Engineer: The target is an HPt domain-containing protein from Aliivibrio: MINIEMLDDMFGGDKEITQQLFELYLEENATTGDIILTQYESNDLSALFHTSHTLSGALGNLCEMDILPKIKEIEAAAKTENTPNKETIDTVIEGLNKIKEQMRNHLSS

The starting nanobody, numbered sequentially like the target, is: QLQLVESGGGLVQAGGSMRLSCAASRNIGLDNVGWHRQAPGKQRELVAKIRRGTITYADSVKGRFTISRDNTKNTVYLQMNSLKVEDTAVYYCAAIDHRTVQAYWGQGTQVTVSS

A model of the two together, with the target as the first chain:
């Protein structure tokens, strides 16, 4: 989950910046969970590494703290040409859906 | 890493004009940039933004302010015309790097509009 209070505090309480970051994240990552699943099912470890690396960076910048360690597990496994644990993949995909809903709810409030 | 530096602020009489500049320390593509301001005792608010070619203005500045950019100079501008005392604020430049989903701020520049 995104720590929205921490993120707002980083920007001096300017909620417009948090809103713009969420809009940008959703534009870039609305389907990233589906992409990860496809890469995992096709055993495309090179693509999975690059997707998880980019995603880890973005969520790190957004103060996400719950699923980020699991994304880094996927990244680390793929980097060394090992298939990640399916439970870790499923946990990340579920977490990405919850983050997407968190952001959409924040933007509609 | 990335630094934004505002300039061009100062004292101006009501009805006057002023142009603010914001120089970026490296080329990040200026697709997601904006100007915000914070008046004494108020929260920071959006003044103008460019987002992938679409320009948005706060209602209070429409028709008076113009945001623009020069990507060859990595610079964002805010032309402020018909200035009012209520435009008095610290003006901040902001940029968002779409590749890293990361926001950057400048240090701010003071604009003071006297009656």

Analyst: All structures here are predicted, and the outcomes are computed from them rather than measured.

Engineer: The first mutant changes the binder's CDR3 with I96M and V101Y. How does it fare?

Analyst: I96 lies against target Q20 and L21, and V101 against target A58 and L62. The mutant ranks lower than the start, which remains the working design. M96 keeps its partners, and Y101 adds target L24, Y25 and a hydrogen bond to N29. However, binder H36 loses target I17 and binder A103 loses target L21, so the new side chains may shift the fit.

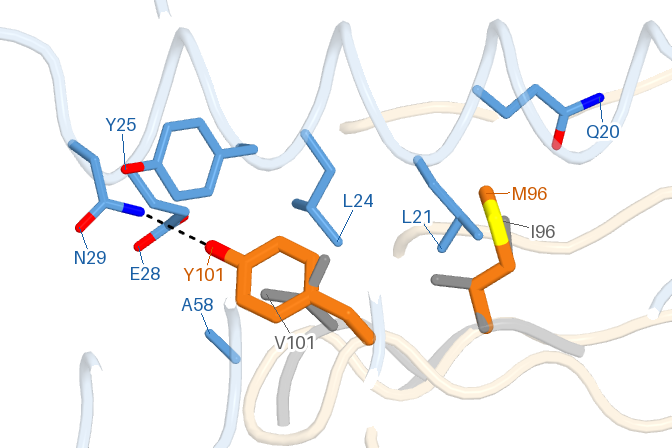
V101Y and I96M near target Q20, L21, Y25 and N29, with old side chains gray, new ones orange and target residues blue. The close-ups each come from a single predicted structure, whose polar contacts are dashed; the text follows the consensus of the predictions, so the two can differ.

Engineer: What about R52N with A94M?

Analyst: R52, in CDR2, forms salt bridges with target E27 and E28, while A94 grazes target I17. This scores below the working design. No reliable pose emerges, so lost charge and crowding are only possible explanations.

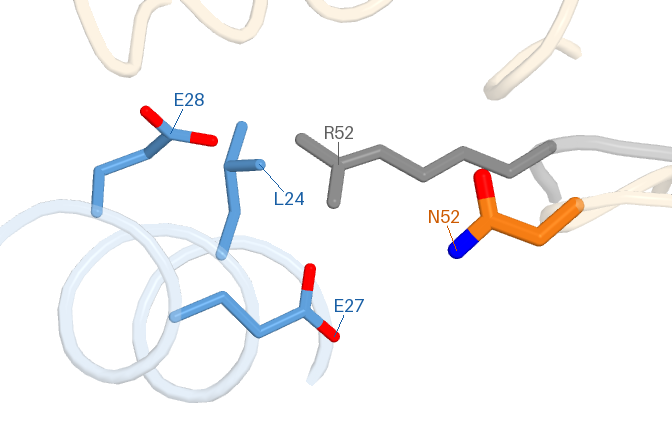
R52N beside target L24, E27 and E28.

Engineer: And T100S with A103L?

Analyst: T100 makes a backbone hydrogen bond to target N61, and A103 rests on target F11 and L21. The mutant ranks far lower, and its placement is uncertain. Leucine may be too large at 103, though neither change is tested alone.

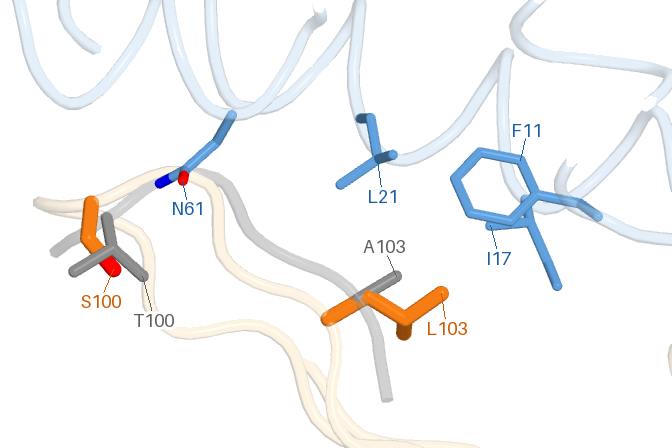
A103L and T100S with target F11, I17, L21 and N61.

Engineer: How do D97I and T100K do?

Analyst: D97 only brushes target L24, and T100 has that bond to target N61. Predicted affinity is lower. Both contacts survive, binder H98 gains a hydrogen bond to target E28, and binder V101 adds target L21 and Y25. The contacts don't explain the drop.

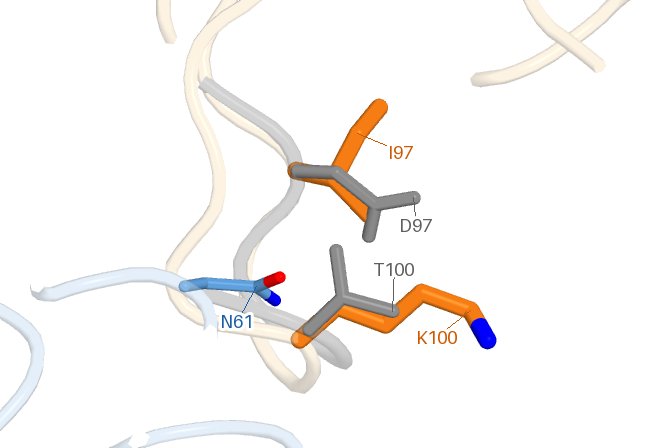
T100K and D97I with target N61.

Engineer: Suppose the changes are V101Q and Q102K?

Analyst: V101 touches target A58 and L62, and Q102 touches target N61. The ranking is about level, so the working design stays. Both new residues keep those partners, and Q101 also meets target Y25, hydrogen bonding to its backbone. The changes may be tolerated, or may offset each other.

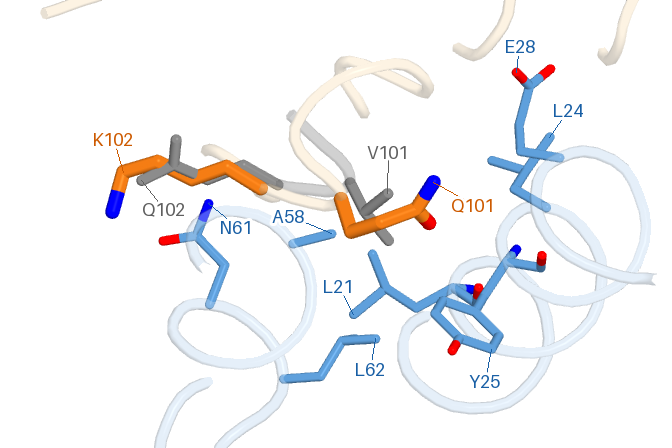
V101Q and Q102K near target Y25, A58, N61 and L62.

Engineer: What does I96F do alone?

Analyst: I96 sits on target Q20 and L21. The mutant scores far below the working design and cannot be placed reliably. A rigid aromatic ring probably fits poorly against this part of the helix.

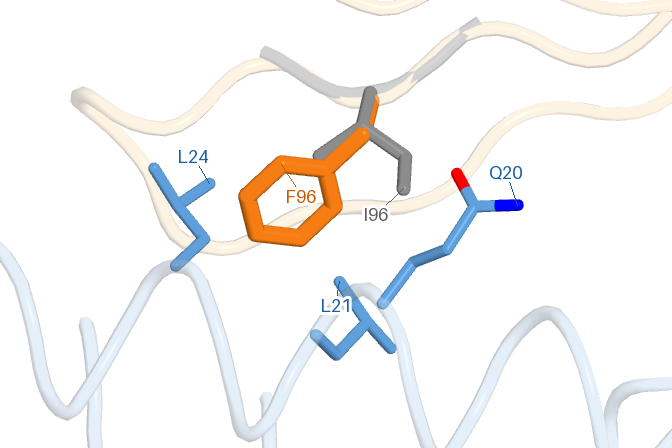
I96F laid onto the earlier design's pose, beside target Q20, L21 and L24.

Engineer: How about R51K with H98Y?

Analyst: R51, in CDR2, forms salt bridges with target E23 and E27, and H98 leans on target L24. This ranks lower. K51 keeps both bridges and Y98 keeps the leucine contact, so the contacts leave the cause open.

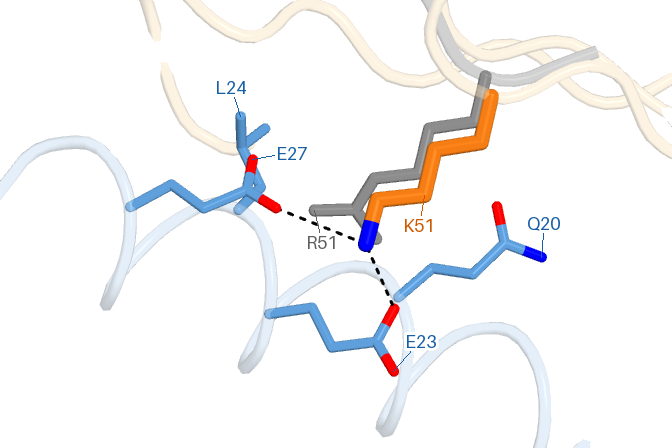
R51K with target Q20, E23, L24 and E27.

Engineer: And R52Y with D97T?

Analyst: R52 pairs with target E27 and E28, and D97 skims target L24. Predicted affinity is lower. Y52 only grazes target L24 and E27, while T97 sits much as before. Binder H98 picks up target E28 and binder V101 picks up target Y25, but these probably cannot replace the salt bridges.

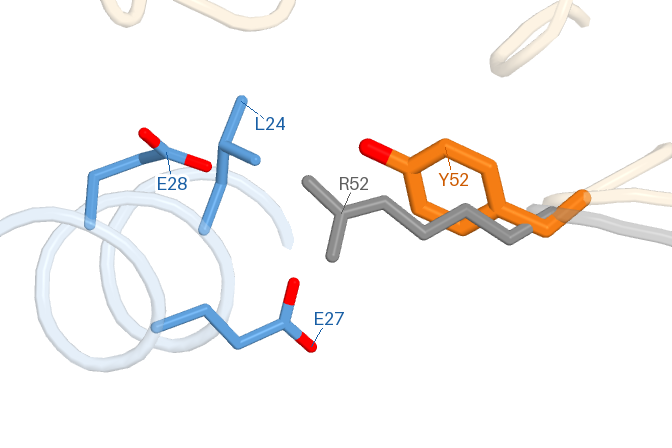
R52Y near target L24, E27 and E28.

Engineer: What happens with R51Y and H98F?

Analyst: R51 bridges to target E23 and E27, and H98 contacts target L24. The mutant ranks far lower, with no dependable pose. Removing a positive charge beside glutamates is a plausible cause, though F98 may contribute.

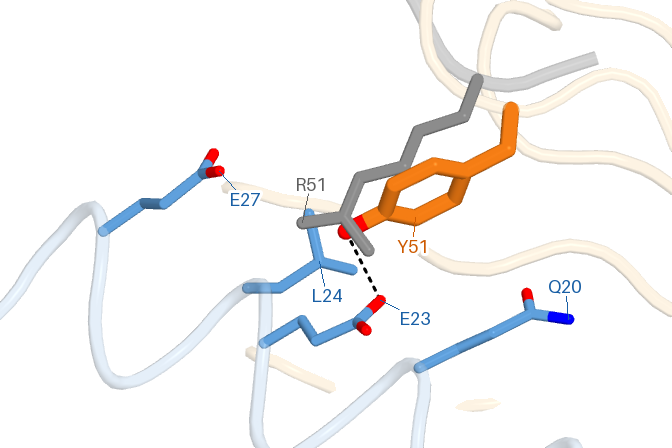
R51Y beside target Q20, E23, L24 and E27.

Engineer: What about R51E with R52S?

Analyst: Between them, these arginines pair with target E23, E27 and E28. This scores far below the working design. Its pose is unresolved, but removing both positive charges and adding a negative one probably repels that acidic patch.

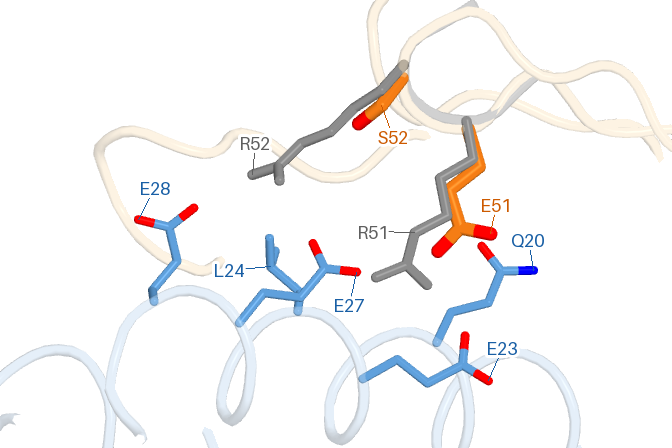
R51E and R52S laid onto the earlier design's pose, near target E23, E27 and E28.

Engineer: How do L30N and N32L, in CDR1, fare?

Analyst: Neither original residue has a consistent target contact. The mutant ranks higher and becomes the working design. N30 still has no steady partner, but L32 rests against target Q20. Binder K49 also meets Q20 and takes over the salt bridge to target E23 from binder R51, which now touches target L24. Binder H36 loses target D14 and E16. Leucine may add useful nonpolar surface and reposition its neighbours, but the gain belongs to the pair.

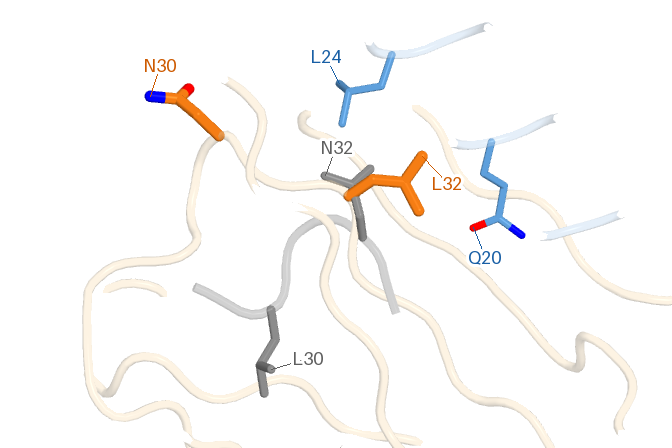
N32L and L30N with target Q20 and L24.

Engineer: From there, what do H98R and V101M do?

Analyst: H98 now touches target E28, and V101 lies among target L24, Y25, A58 and L62. Predicted affinity is higher, and both changes carry forward. R98 contacts target L24 and forms a salt bridge with E28. M101 keeps valine's partners, while binder Q102 loses its packing against target N61. The added charge could help, or flexible methionine could fill the largely nonpolar patch better.

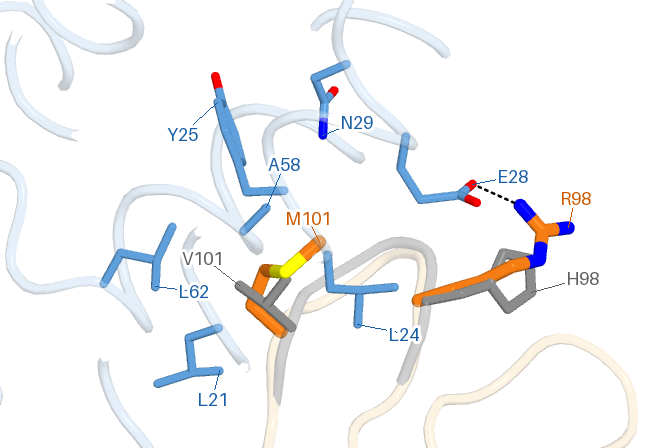
V101M and H98R near target L24, Y25, E28, A58 and L62.

Engineer: And R51Q with M101V?

Analyst: R51 now lies on target L24 and bridges to E27 and E28, while M101 occupies that nonpolar patch. The mutant ranks far lower. Q51 scarcely reaches target L24 and E27, and V101 trades target L24 for L21. Binder R52 gains a bridge to target E27, but losing those from position 51 probably costs more. The return to valine may also hurt.

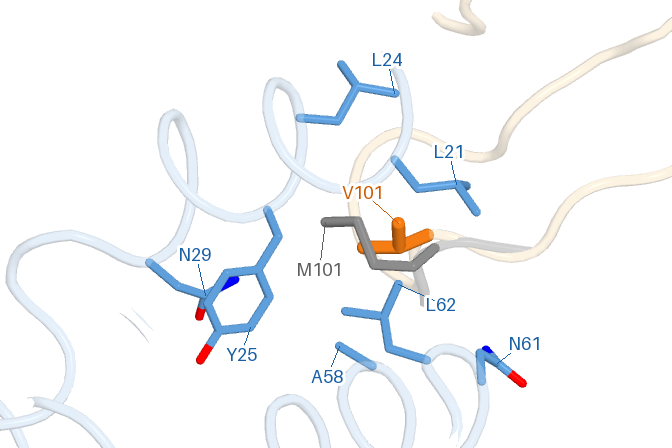
M101V among target L21, L24, Y25, A58 and L62.

Engineer: What comes of R51Y with I96W?

Analyst: R51 has those same bridges, and I96 touches target Q20, L21 and L24. This scores far below the working design. Y51 stays on target L24 and hydrogen bonds to E27, without salt bridges. W96 contacts target F11, I17 and L21, and binder A103 loses F11. Lost charge and an intrusive ring may both matter.

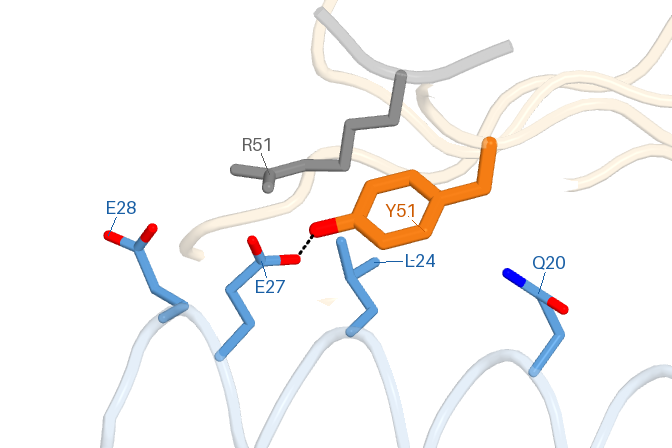
R51Y with target Q20, L24, E27 and E28.

Engineer: How does A103V do alone?

Analyst: A103 touches only target F11 at this point. The mutant ranks higher and is the new working design. V103 reaches both target F11 and L21, while binder L46 swaps a backbone hydrogen bond to target E16 for packing against it. Valine probably fills a small hydrophobic space that the earlier leucine may have overfilled.

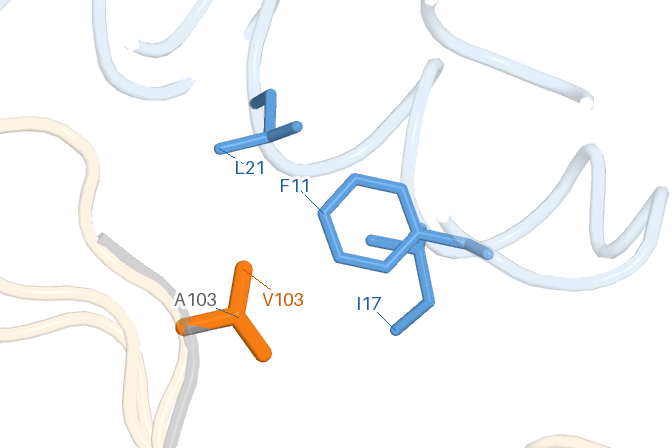
A103V beside target F11, I17 and L21.

Engineer: What about R51K by itself?

Analyst: R51 rests on target L24 and pairs with E27 and E28. Predicted affinity is lower. K51 still touches target L24 but bridges to E23 and E27, and binder R52 also loses its bridge to target E28. Charge alone seems insufficient: arginine's reach and broad charged group may suit these glutamates better.

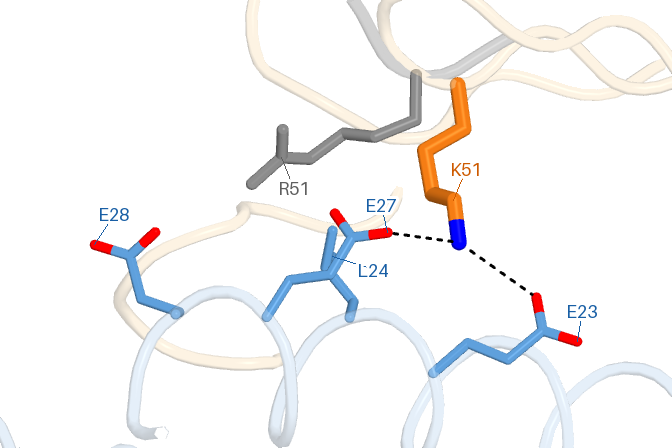
R51K near target E23, L24, E27 and E28.

Engineer: And R98H with Q102E?

Analyst: R98 touches target L24 and bridges to E28, while Q102 brushes target N61. This scores about the same, so neither change is kept. H98 retains both partners without the salt bridge, and E102 hydrogen bonds to target N61. The effects could be small, or could cancel.

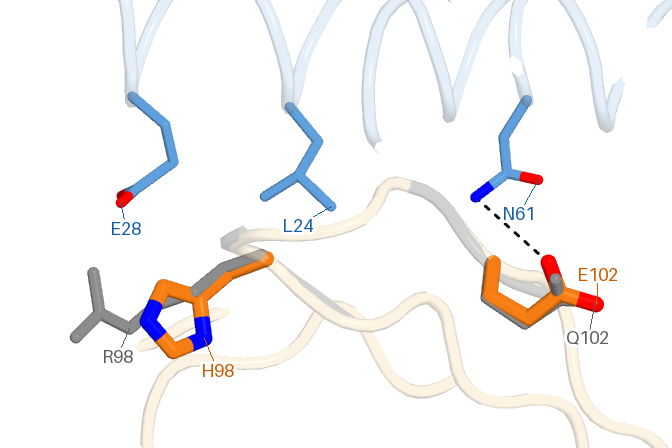
R98H and Q102E with target L24, E28 and N61.

Engineer: What does R98H do alone?

Analyst: R98 again starts against target L24 and E28. Predicted affinity is essentially unchanged, and arginine stays. H98 touches both but loses the bridge, while binder R44 gains one to target D14. The bridge from 98 seems dispensable, which hints that V101M drives the earlier paired gain without proving it.

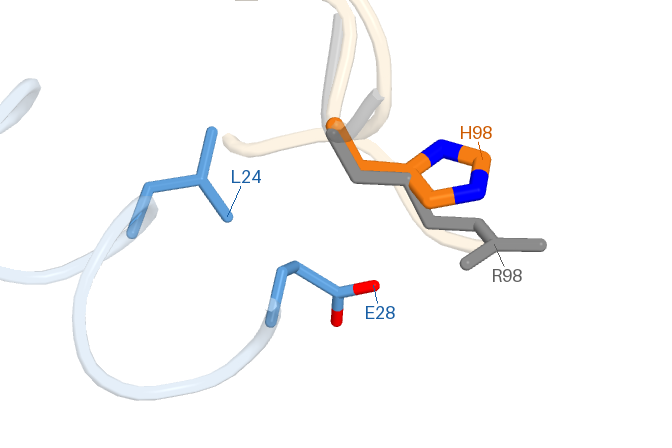
R98H beside target L24 and E28.

Engineer: Which design is best overall?

Analyst: The one carrying L30N, N32L, H98R, V101M and A103V. It ranks far higher than the start, and its interface is confidently predicted: QLQLVESGGGLVQAGGSMRLSCAASRNIGNDLVGWHRQAPGKQRELVAKIRRGTITYADSVKGRFTISRDNTKNTVYLQMNSLKVEDTAVYYCAAIDRRTMQVYWGQGTQVTVSS

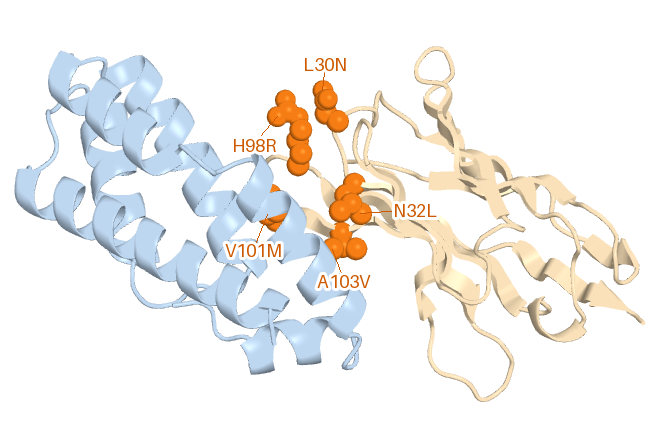
The whole final complex, with the target pale blue, the binder pale orange and side chains that differ from the start as orange spheres.

Engineer: So what does this target want from a binder?

Analyst: The predictions favor positive charge in CDR2 facing the target's acidic helix: binder K49 at target E23, R51 at target E27 and E28, and R52 at target E28. Position 51 prefers arginine even to lysine.

They also favor nonpolar side chains of the right size. Binder L32 and I96 cover target Q20 and L24, with I96 also on target L21. Binder M101 lies among target L24, Y25, A58 and L62, and binder V103 meets target F11 and L21. Binder L46 and W105 add framework contacts to target E16 and I17, and binder T100 makes a backbone hydrogen bond to target N61. Position 98 accepts arginine or histidine.

The predictions argue against replacing the arginines at 51 and 52 or putting an aromatic ring at 96. Tyrosine at 101 and leucine at 103 also look unfavorable, though each appears only alongside another change.